A tryptophan lay in the helical surface addressed on this target, a Type II toxin-antitoxin system VapC family toxin from a Candidatus Diapherotrites archaeon, alongside a tyrosine, several leucines and many charged side chains. The binder was a 92-residue minibinder. All structures and binding effects described here came from computation rather than measurement.

Target sequence: MGEKLDYVIDTSAWVEYLLGTSRGGKVKHLLETPGNRFFTMDCCVAEVYAWAKRQGADFGELLRAIKSDSSIIQADLNDWIEAADLRDELRKGGGKTSLMDAVQVIMTRRLGARNLSADYDFKQVKKAKLI

Starting binder sequence: GLSLEEYKKLIDSDAEEIIKELNSLLNSPSPRFKSDGYVLVARFGVILNYYYKAAKKDLGKEVAKKLVKELREKYKKRLKEVMERVERRPPR

This is the structural model for those sequences.
């Protein structure tokens, strides 16, 4: 009787999984739990690409893992505009939320999902799961 | 600092551990064994970059570049072959 949840996986979580850190082990465990569904925003894939170039990771292999483990999704123009408002709101609370972080929150809300992140800036978002 | 031969041994050790973990995926009960394989192959690049930075400090840029290029080529075929076997493994 496990709870089935949808997750939007961000860049930080993918990086921890690739590196095999303790937090990455938690990501791996969630990925292995039957019934969960996983989503990755295209902008996060771009961030992973930039990180992979800098760190020497084989992006082709990493992309295969991301595509195998999750569905790649995209925000539309209205989602980005809402994300801009959300970013400003979250920054009033003292956070340093980026526009890309905010759009992930918008998308998790639209999907009824949780945001899977290693980044503590998401602690202001009540549905985000910190790893 | 470490010598060239010491760096080769460290990279060999880490590469063999990755290959051992890749081979274990052939019998893994996880339905996500292919994803684990892709990640392990990607991690080898990160390991090489780590040793490049360390070897550059100890032995200089050109020696470090040659070291990493040599060891990447040394394991390229084995990593590809094991991963192809993982990819051909029937899904469950």
């Amino acid at each position: 009787m496990g709870e089935k949840l949808d997750y939007v996986i961000d860049t930080s979580a993918w990086v921890e999984y690739l590196l095999g850190t303790s937090r990455g082990g938690k990501v791996k465990h969630l990925l292995e739990t039957p019934g969960n569904r996983f989503f990755t925003m295209d902008c996060c894939v771009a961030e992973v690409y930039a990180w992979a170039k800098r760190q020497g990771a084989d992006f082709g292999e990493l992309l295969r893992a991301i595509k195998s483990d999750s569905s790649i999704i995209q925000a539309d123009l209205n989602d980005w505009i809402e994300a801009a408002d959300l970013r400003d709101e979250l920054r009033k609370g003292g956070g340093k939320t980026s526009l890309m972080d905010a759009v992930q929150v918008i998308m998790t809300r639209r999907l009824g999902a949780r945001n899977l992140s290693a980044d503590y800036d998401f602690k202001q978002v009540k549905k985000a799961k910190l790893i | 600092g470490l010598s060239l031969e010491e760096y080769k041994k460290l990279i060999d050790s880490d590469a063999e551990e990755i290959i051992k973990e890749l081979n274990s995926l052939l019998n893994s009960p996880s339905p996500r064994f292919k994803s684990d394989g892709y990640v392990l192959v990607a991690r080898f690049g990160v390991i090489l970059n780590y040793y490049y930075k360390a070897a550059k400090k100890d032995l200089g840029k050109e020696v470090a570049k040659k070291l990493v290029k040599e060891l990447r080529e040394k394991y390229k075929k084995r990593l590809k072959e094991v991963m192809e076997r993982v990819e051909r493994r029937p899904p469950r």

The binder initially met the target through its second helix and the preceding loop. Each candidate was made from, and compared with, the best design so far, termed the parent sequence. Edits always denote binder positions.

Carrying Y38L/V41A, the binder was predicted to attach less firmly. L38 still lay against target E61, R64 and A65, as the tyrosine had, but A41 scarcely reached E61, which the valine had covered. Binder A42 gained a backbone hydrogen bond to E61, evidently without offsetting the smaller side chains.

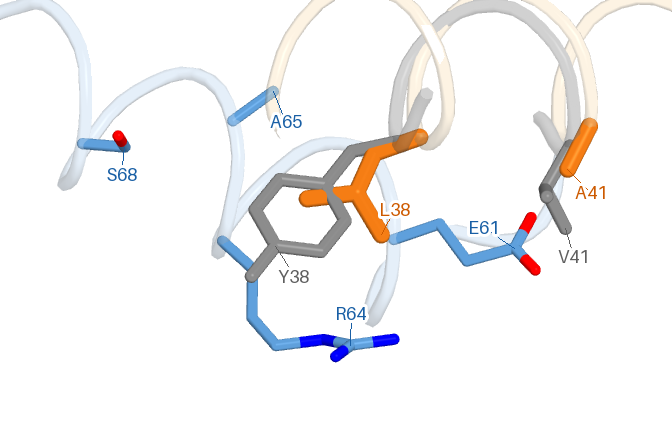
Y38L/V41A beside target E61, R64 and A65, with old side chains gray, new ones orange and target residues blue. Dashes in these pictures mark polar contacts in a single prediction; some don't hold up in repeat predictions, and the text doesn't count them.

Binding under R32Y/K53L was predicted to be severely impaired, and no reliable complex emerged. The loop residue R32 had formed a salt bridge with target D69 and hydrogen bonds to the backbone of L31 and D69, whereas K53 only grazed target Q55. Losing the arginine was the likelier cause, though the edits were not separated.

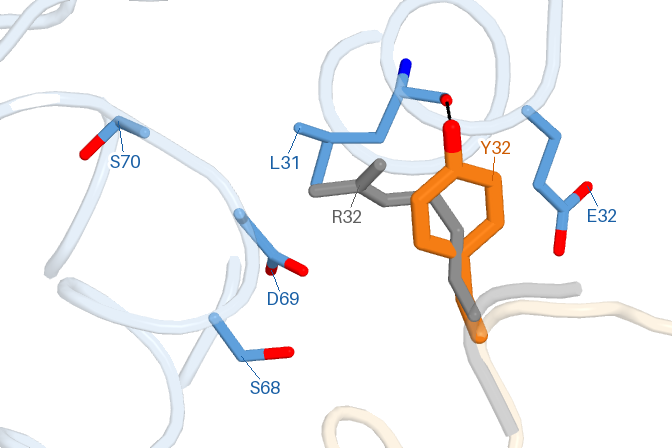
R32Y beside target L31, E32 and D69.

Under R43I/G45D, the modelled interaction was strongly disfavoured, again without a dependable pose. Isoleucine could not supply the hydrogen bond from R43 to the backbone of target L18, and aspartate added bulk and charge where glycine had skirted target Q55, G56 and A57. Either change might have been responsible.

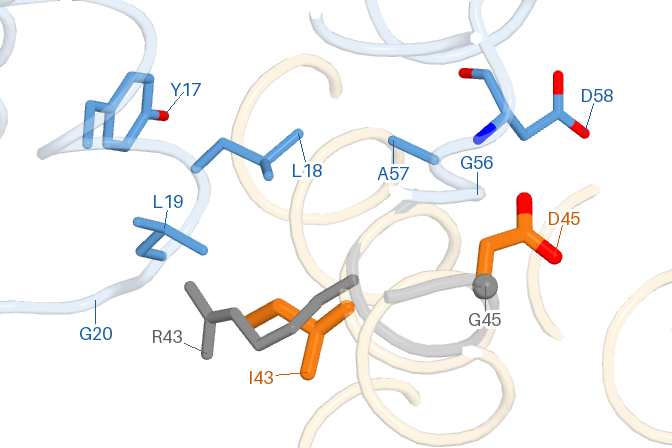
R43I/G45D laid onto the parent's pose, near target L18, G56 and A57.

With D36L, the binder was expected to hold more firmly. The aspartate had hydrogen-bonded to target Y17 and paired with K28, but also sat near the like-charged E32. Leucine simply rested against Y17, and binder S35 lost its hydrogen bond to target S68. Removing the repulsion and covering the aromatic ring plausibly outweighed these polar losses. This candidate became the parent sequence.

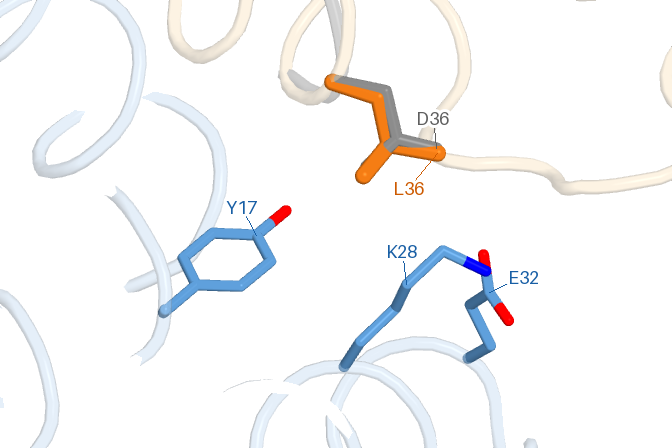
D36L beside target Y17, K28 and E32.

Predicted binding under R43Y was impaired. Arginine had lain along target L19 while donating a hydrogen bond to the L18 backbone; the more rigid tyrosine barely met either leucine. A new contact between binder P31 and target E32 apparently did not compensate.

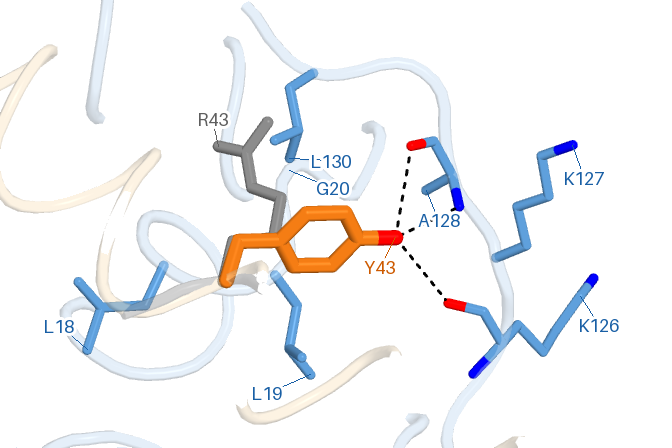
R43Y beside target L18, L19 and G20.

Under Y38L alone, the computed interaction was essentially unaffected, and the parent was retained. Leucine kept target R64 and A65 but released E61, while binder R32 gained contacts with target F38 and the D69 backbone. This tolerance suggested that V41A had contributed to the earlier loss, although the parent now differed.

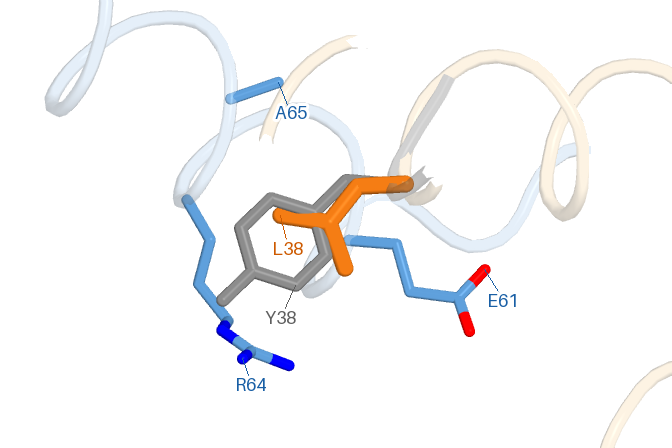
Y38L beside target E61, R64 and A65.

Bearing R43Q, the binder was predicted to attach far less firmly. Glutamine preserved the hydrogen bond to the target L18 backbone but lost the packing on L19. That bond alone therefore seemed insufficient, and the length or positive charge of arginine probably mattered too.

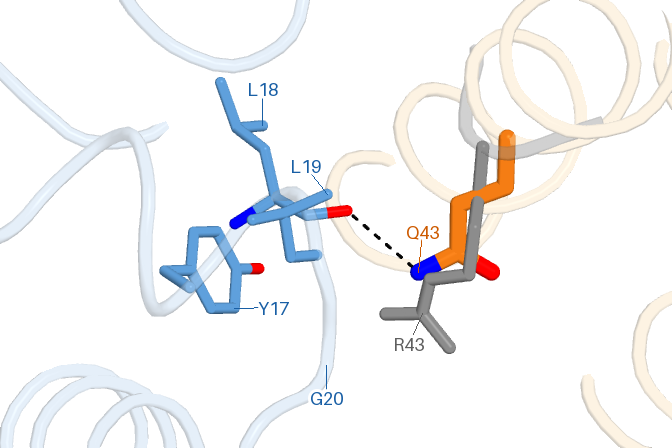
R43Q beside target L18 and L19.

Binding under S30T/R43A was expected to be greatly impaired, with no trustworthy placement of the binder. S30 had hydrogen-bonded to target E32, which threonine could in principle also do, while alanine removed nearly all of the side chain that reached target L18 and L19. The single edits at position 43 made R43A the stronger suspect.

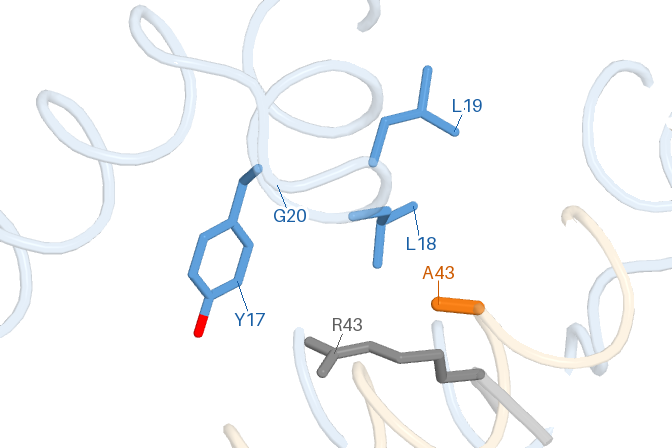
R43A beside target L18 and L19.

Under S35T/Y38M, interaction was predicted to be disfavoured. T35 retained the serine's hydrogen bond to target D69 and added packing on A65 and D69, while M38 kept R64 and A65 but lost E61. Since leucine had shed that same contact without evident cost, the contacts did not explain the decline.

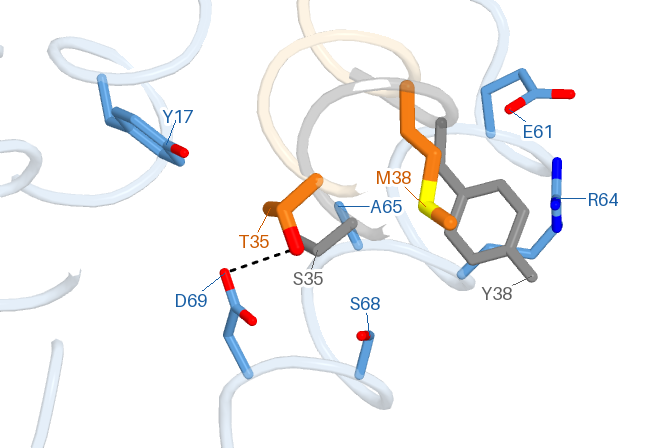
S35T/Y38M beside target E61, R64, A65 and D69.

Carrying L36R/V46T, the binder attached more firmly in the prediction. R36 lay against target Y17, as leucine had, and also reached K28, despite their shared charge; its long hydrocarbon stem may have served as a nonpolar surface. T46 kept the valine's contacts with target W51 and A57 and exchanged Q55 for L19. Elsewhere, binder R32 gained target F38 and a bond to the D69 backbone, while binder S30 lost its bond to target E32. Both edits were carried forward, their separate contributions unresolved.

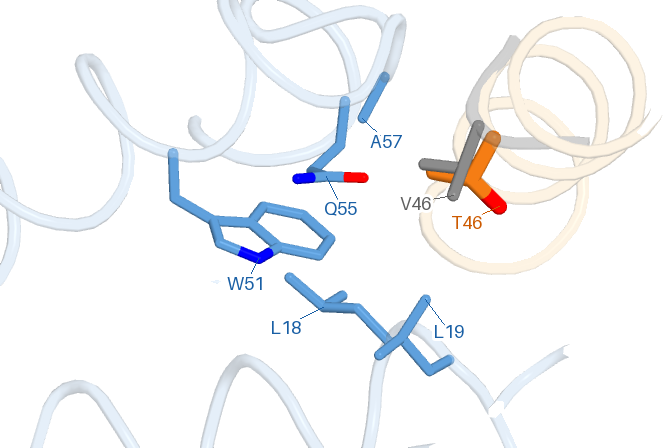
V46T beside target L19, W51, Q55 and A57.

Modelled binding under K66E/R89K was largely preserved. Neither position, one in the third helix and the other in a loop, touched the target consistently before or after, which fitted the indifference even to a charge reversal. The parent sequence stood.

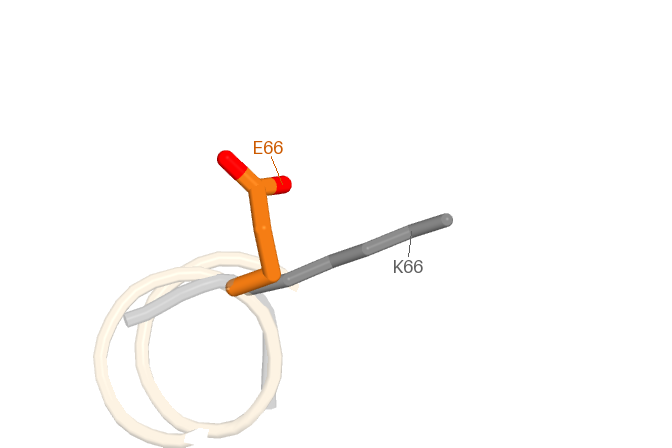
K66E, with no target residue near enough to be drawn.

Under R32L/K53A, the expected interaction was heavily disfavoured. L32 rested on target L31 and E32 but lacked the arginine's salt bridge to D69, its backbone hydrogen bonds and its contact with F38. Binder R36 also left target Y17. K53 had only brushed target R54 and Q55, so the loss of the polar anchor at position 32 was the more plausible explanation.

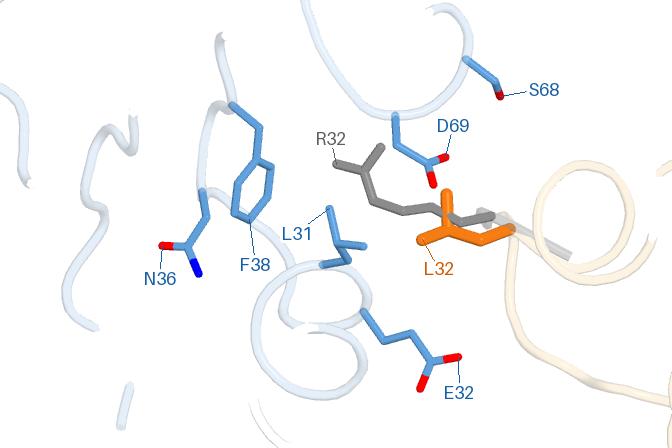
R32L beside target L31, E32, F38 and D69.

With R43D/K53I, the binder was computed to hold far less firmly, and no credible pose was obtained. In this parent, R43 bonded to the backbone of both target Y17 and L18 and packed against L18 and L19. A short, negative aspartate is poorly suited to backbone carbonyls, and probably mattered more than replacing the marginal K53.

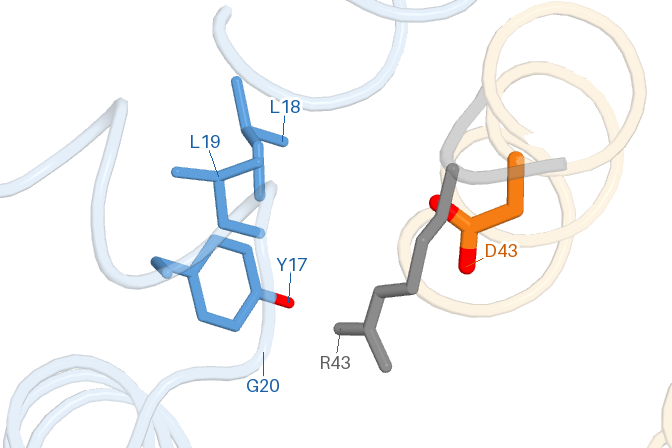
R43D beside target Y17, L18 and L19.

Binding under T46V/Y50R was predicted to be roughly preserved, and neither edit was adopted. V46 kept target W51 and A57 and traded L19 for Q55, while R50 reached L19 from a position where tyrosine had made no lasting contact. Either the threonine was dispensable or the new arginine made up for it.

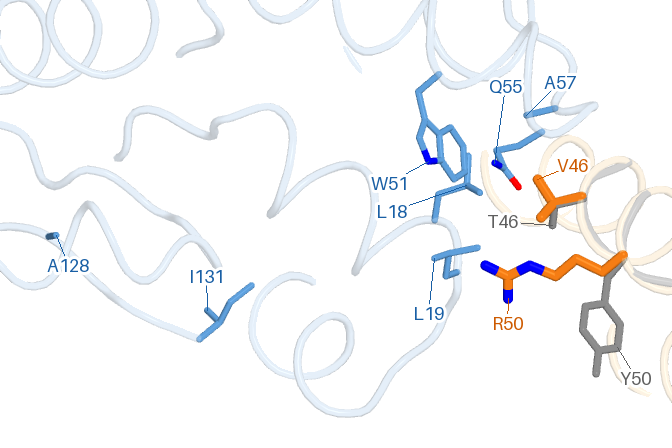
T46V/Y50R beside target L19, W51, Q55 and A57.

Under V39I/K76E, the modelled interaction was favoured. Isoleucine retained the valine's packing on target Y17 and L18 and extended it to A65, while position 76, in the third helix, made no persistent contact in either form. Better filling of this nonpolar patch was the natural inference, although V39I was not tested alone. Both edits entered the parent sequence.

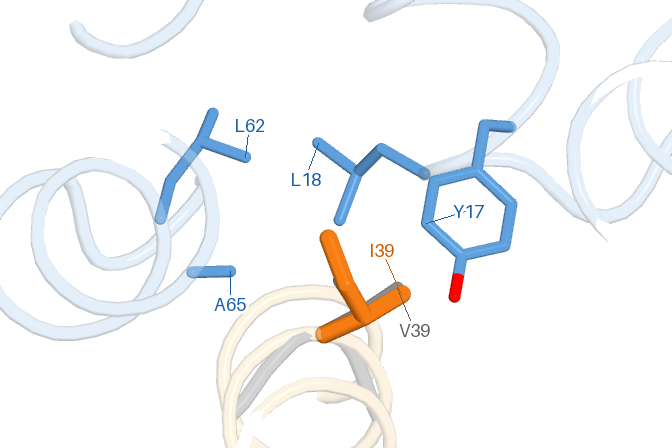
V39I beside target Y17, L18, L62 and A65.

Carrying R32E/Y38I, the binder was expected to attach much less firmly. E32 of the binder touched target L31 and E32, but placed a negative charge in an acidic neighbourhood and lost the bonds to D69. I38 kept target E61 and A65 while giving up the tyrosine's packing and hydrogen bond with R64. Binder V41, A42 and T46 also lost contacts, suggesting a shifted helix, despite gains at S30 and K53.

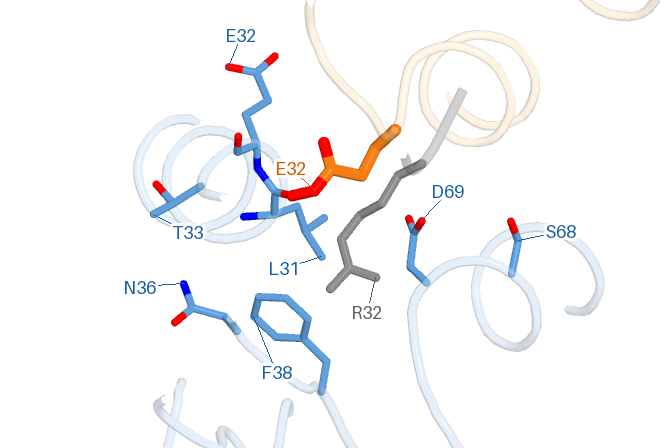
R32E beside target L31, E32, F38 and D69.

Predicted binding under E21Y/R43L was sharply impaired. E21, in the first helix, had scarcely touched target K28, and tyrosine made no stable contact. L43 only grazed target L18, forfeiting the backbone hydrogen bonds and L19. New hydrogen bonds formed at binder S30, A42 and T46, but R32, R36 and Y38 each lost an interaction. The result matched the other replacements of R43.

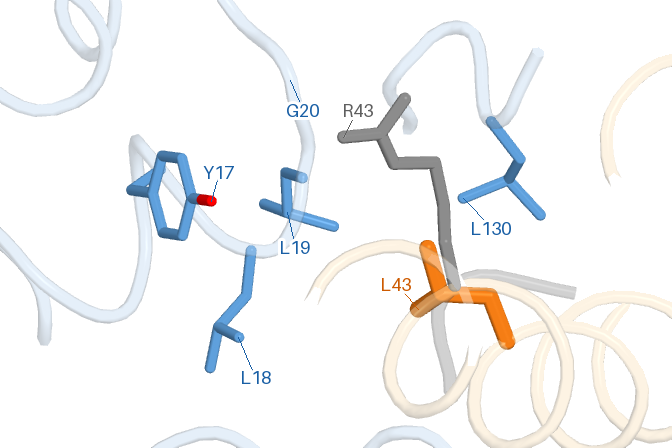
R43L beside target Y17, L18 and L19.

The best design overall was thus the V39I/K76E candidate, which differed from the start by D36R/V39I/V46T/K76E and was predicted to bind far better. Its confidently modelled interface also included a salt bridge from binder E87 to target R64.

Final binder sequence: GLSLEEYKKLIDSDAEEIIKELNSLLNSPSPRFKSRGYILVARFGTILNYYYKAAKKDLGKEVAKKLVKELREKYEKRLKEVMERVERRPPR

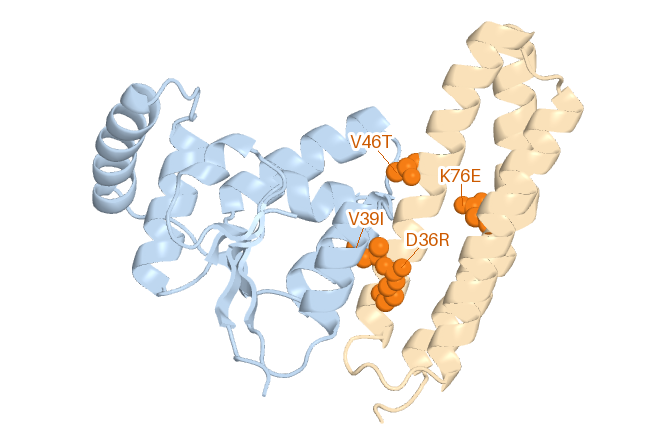
The final complex, with the target pale blue, the binder pale orange and side chains differing from the start as orange spheres.

Taken together, the predictions favoured a binder anchored by arginine at position 32, engaging target D69 and the L31 backbone, and at position 43, bonding to the Y17 and L18 backbone while lying along L19. Every candidate replacing either arginine fared worse, whether the substitute was nonpolar, aromatic, polar or acidic, though only position 43 was edited alone.

Between these anchors, the predictions favoured leucine or arginine over aspartate at position 36, against target Y17, and, with less certainty, isoleucine at 39, spanning Y17, L18 and A65. Position 38 accepted tyrosine or leucine over target R64 and A65, and position 46 accepted threonine or valine against W51 and A57. Shrinking V41, enlarging G45 and combining S35T with Y38M appeared best avoided, although each was seen only in a paired edit, and changes at binder positions 66 and 89, away from the interface, offered no predicted gain.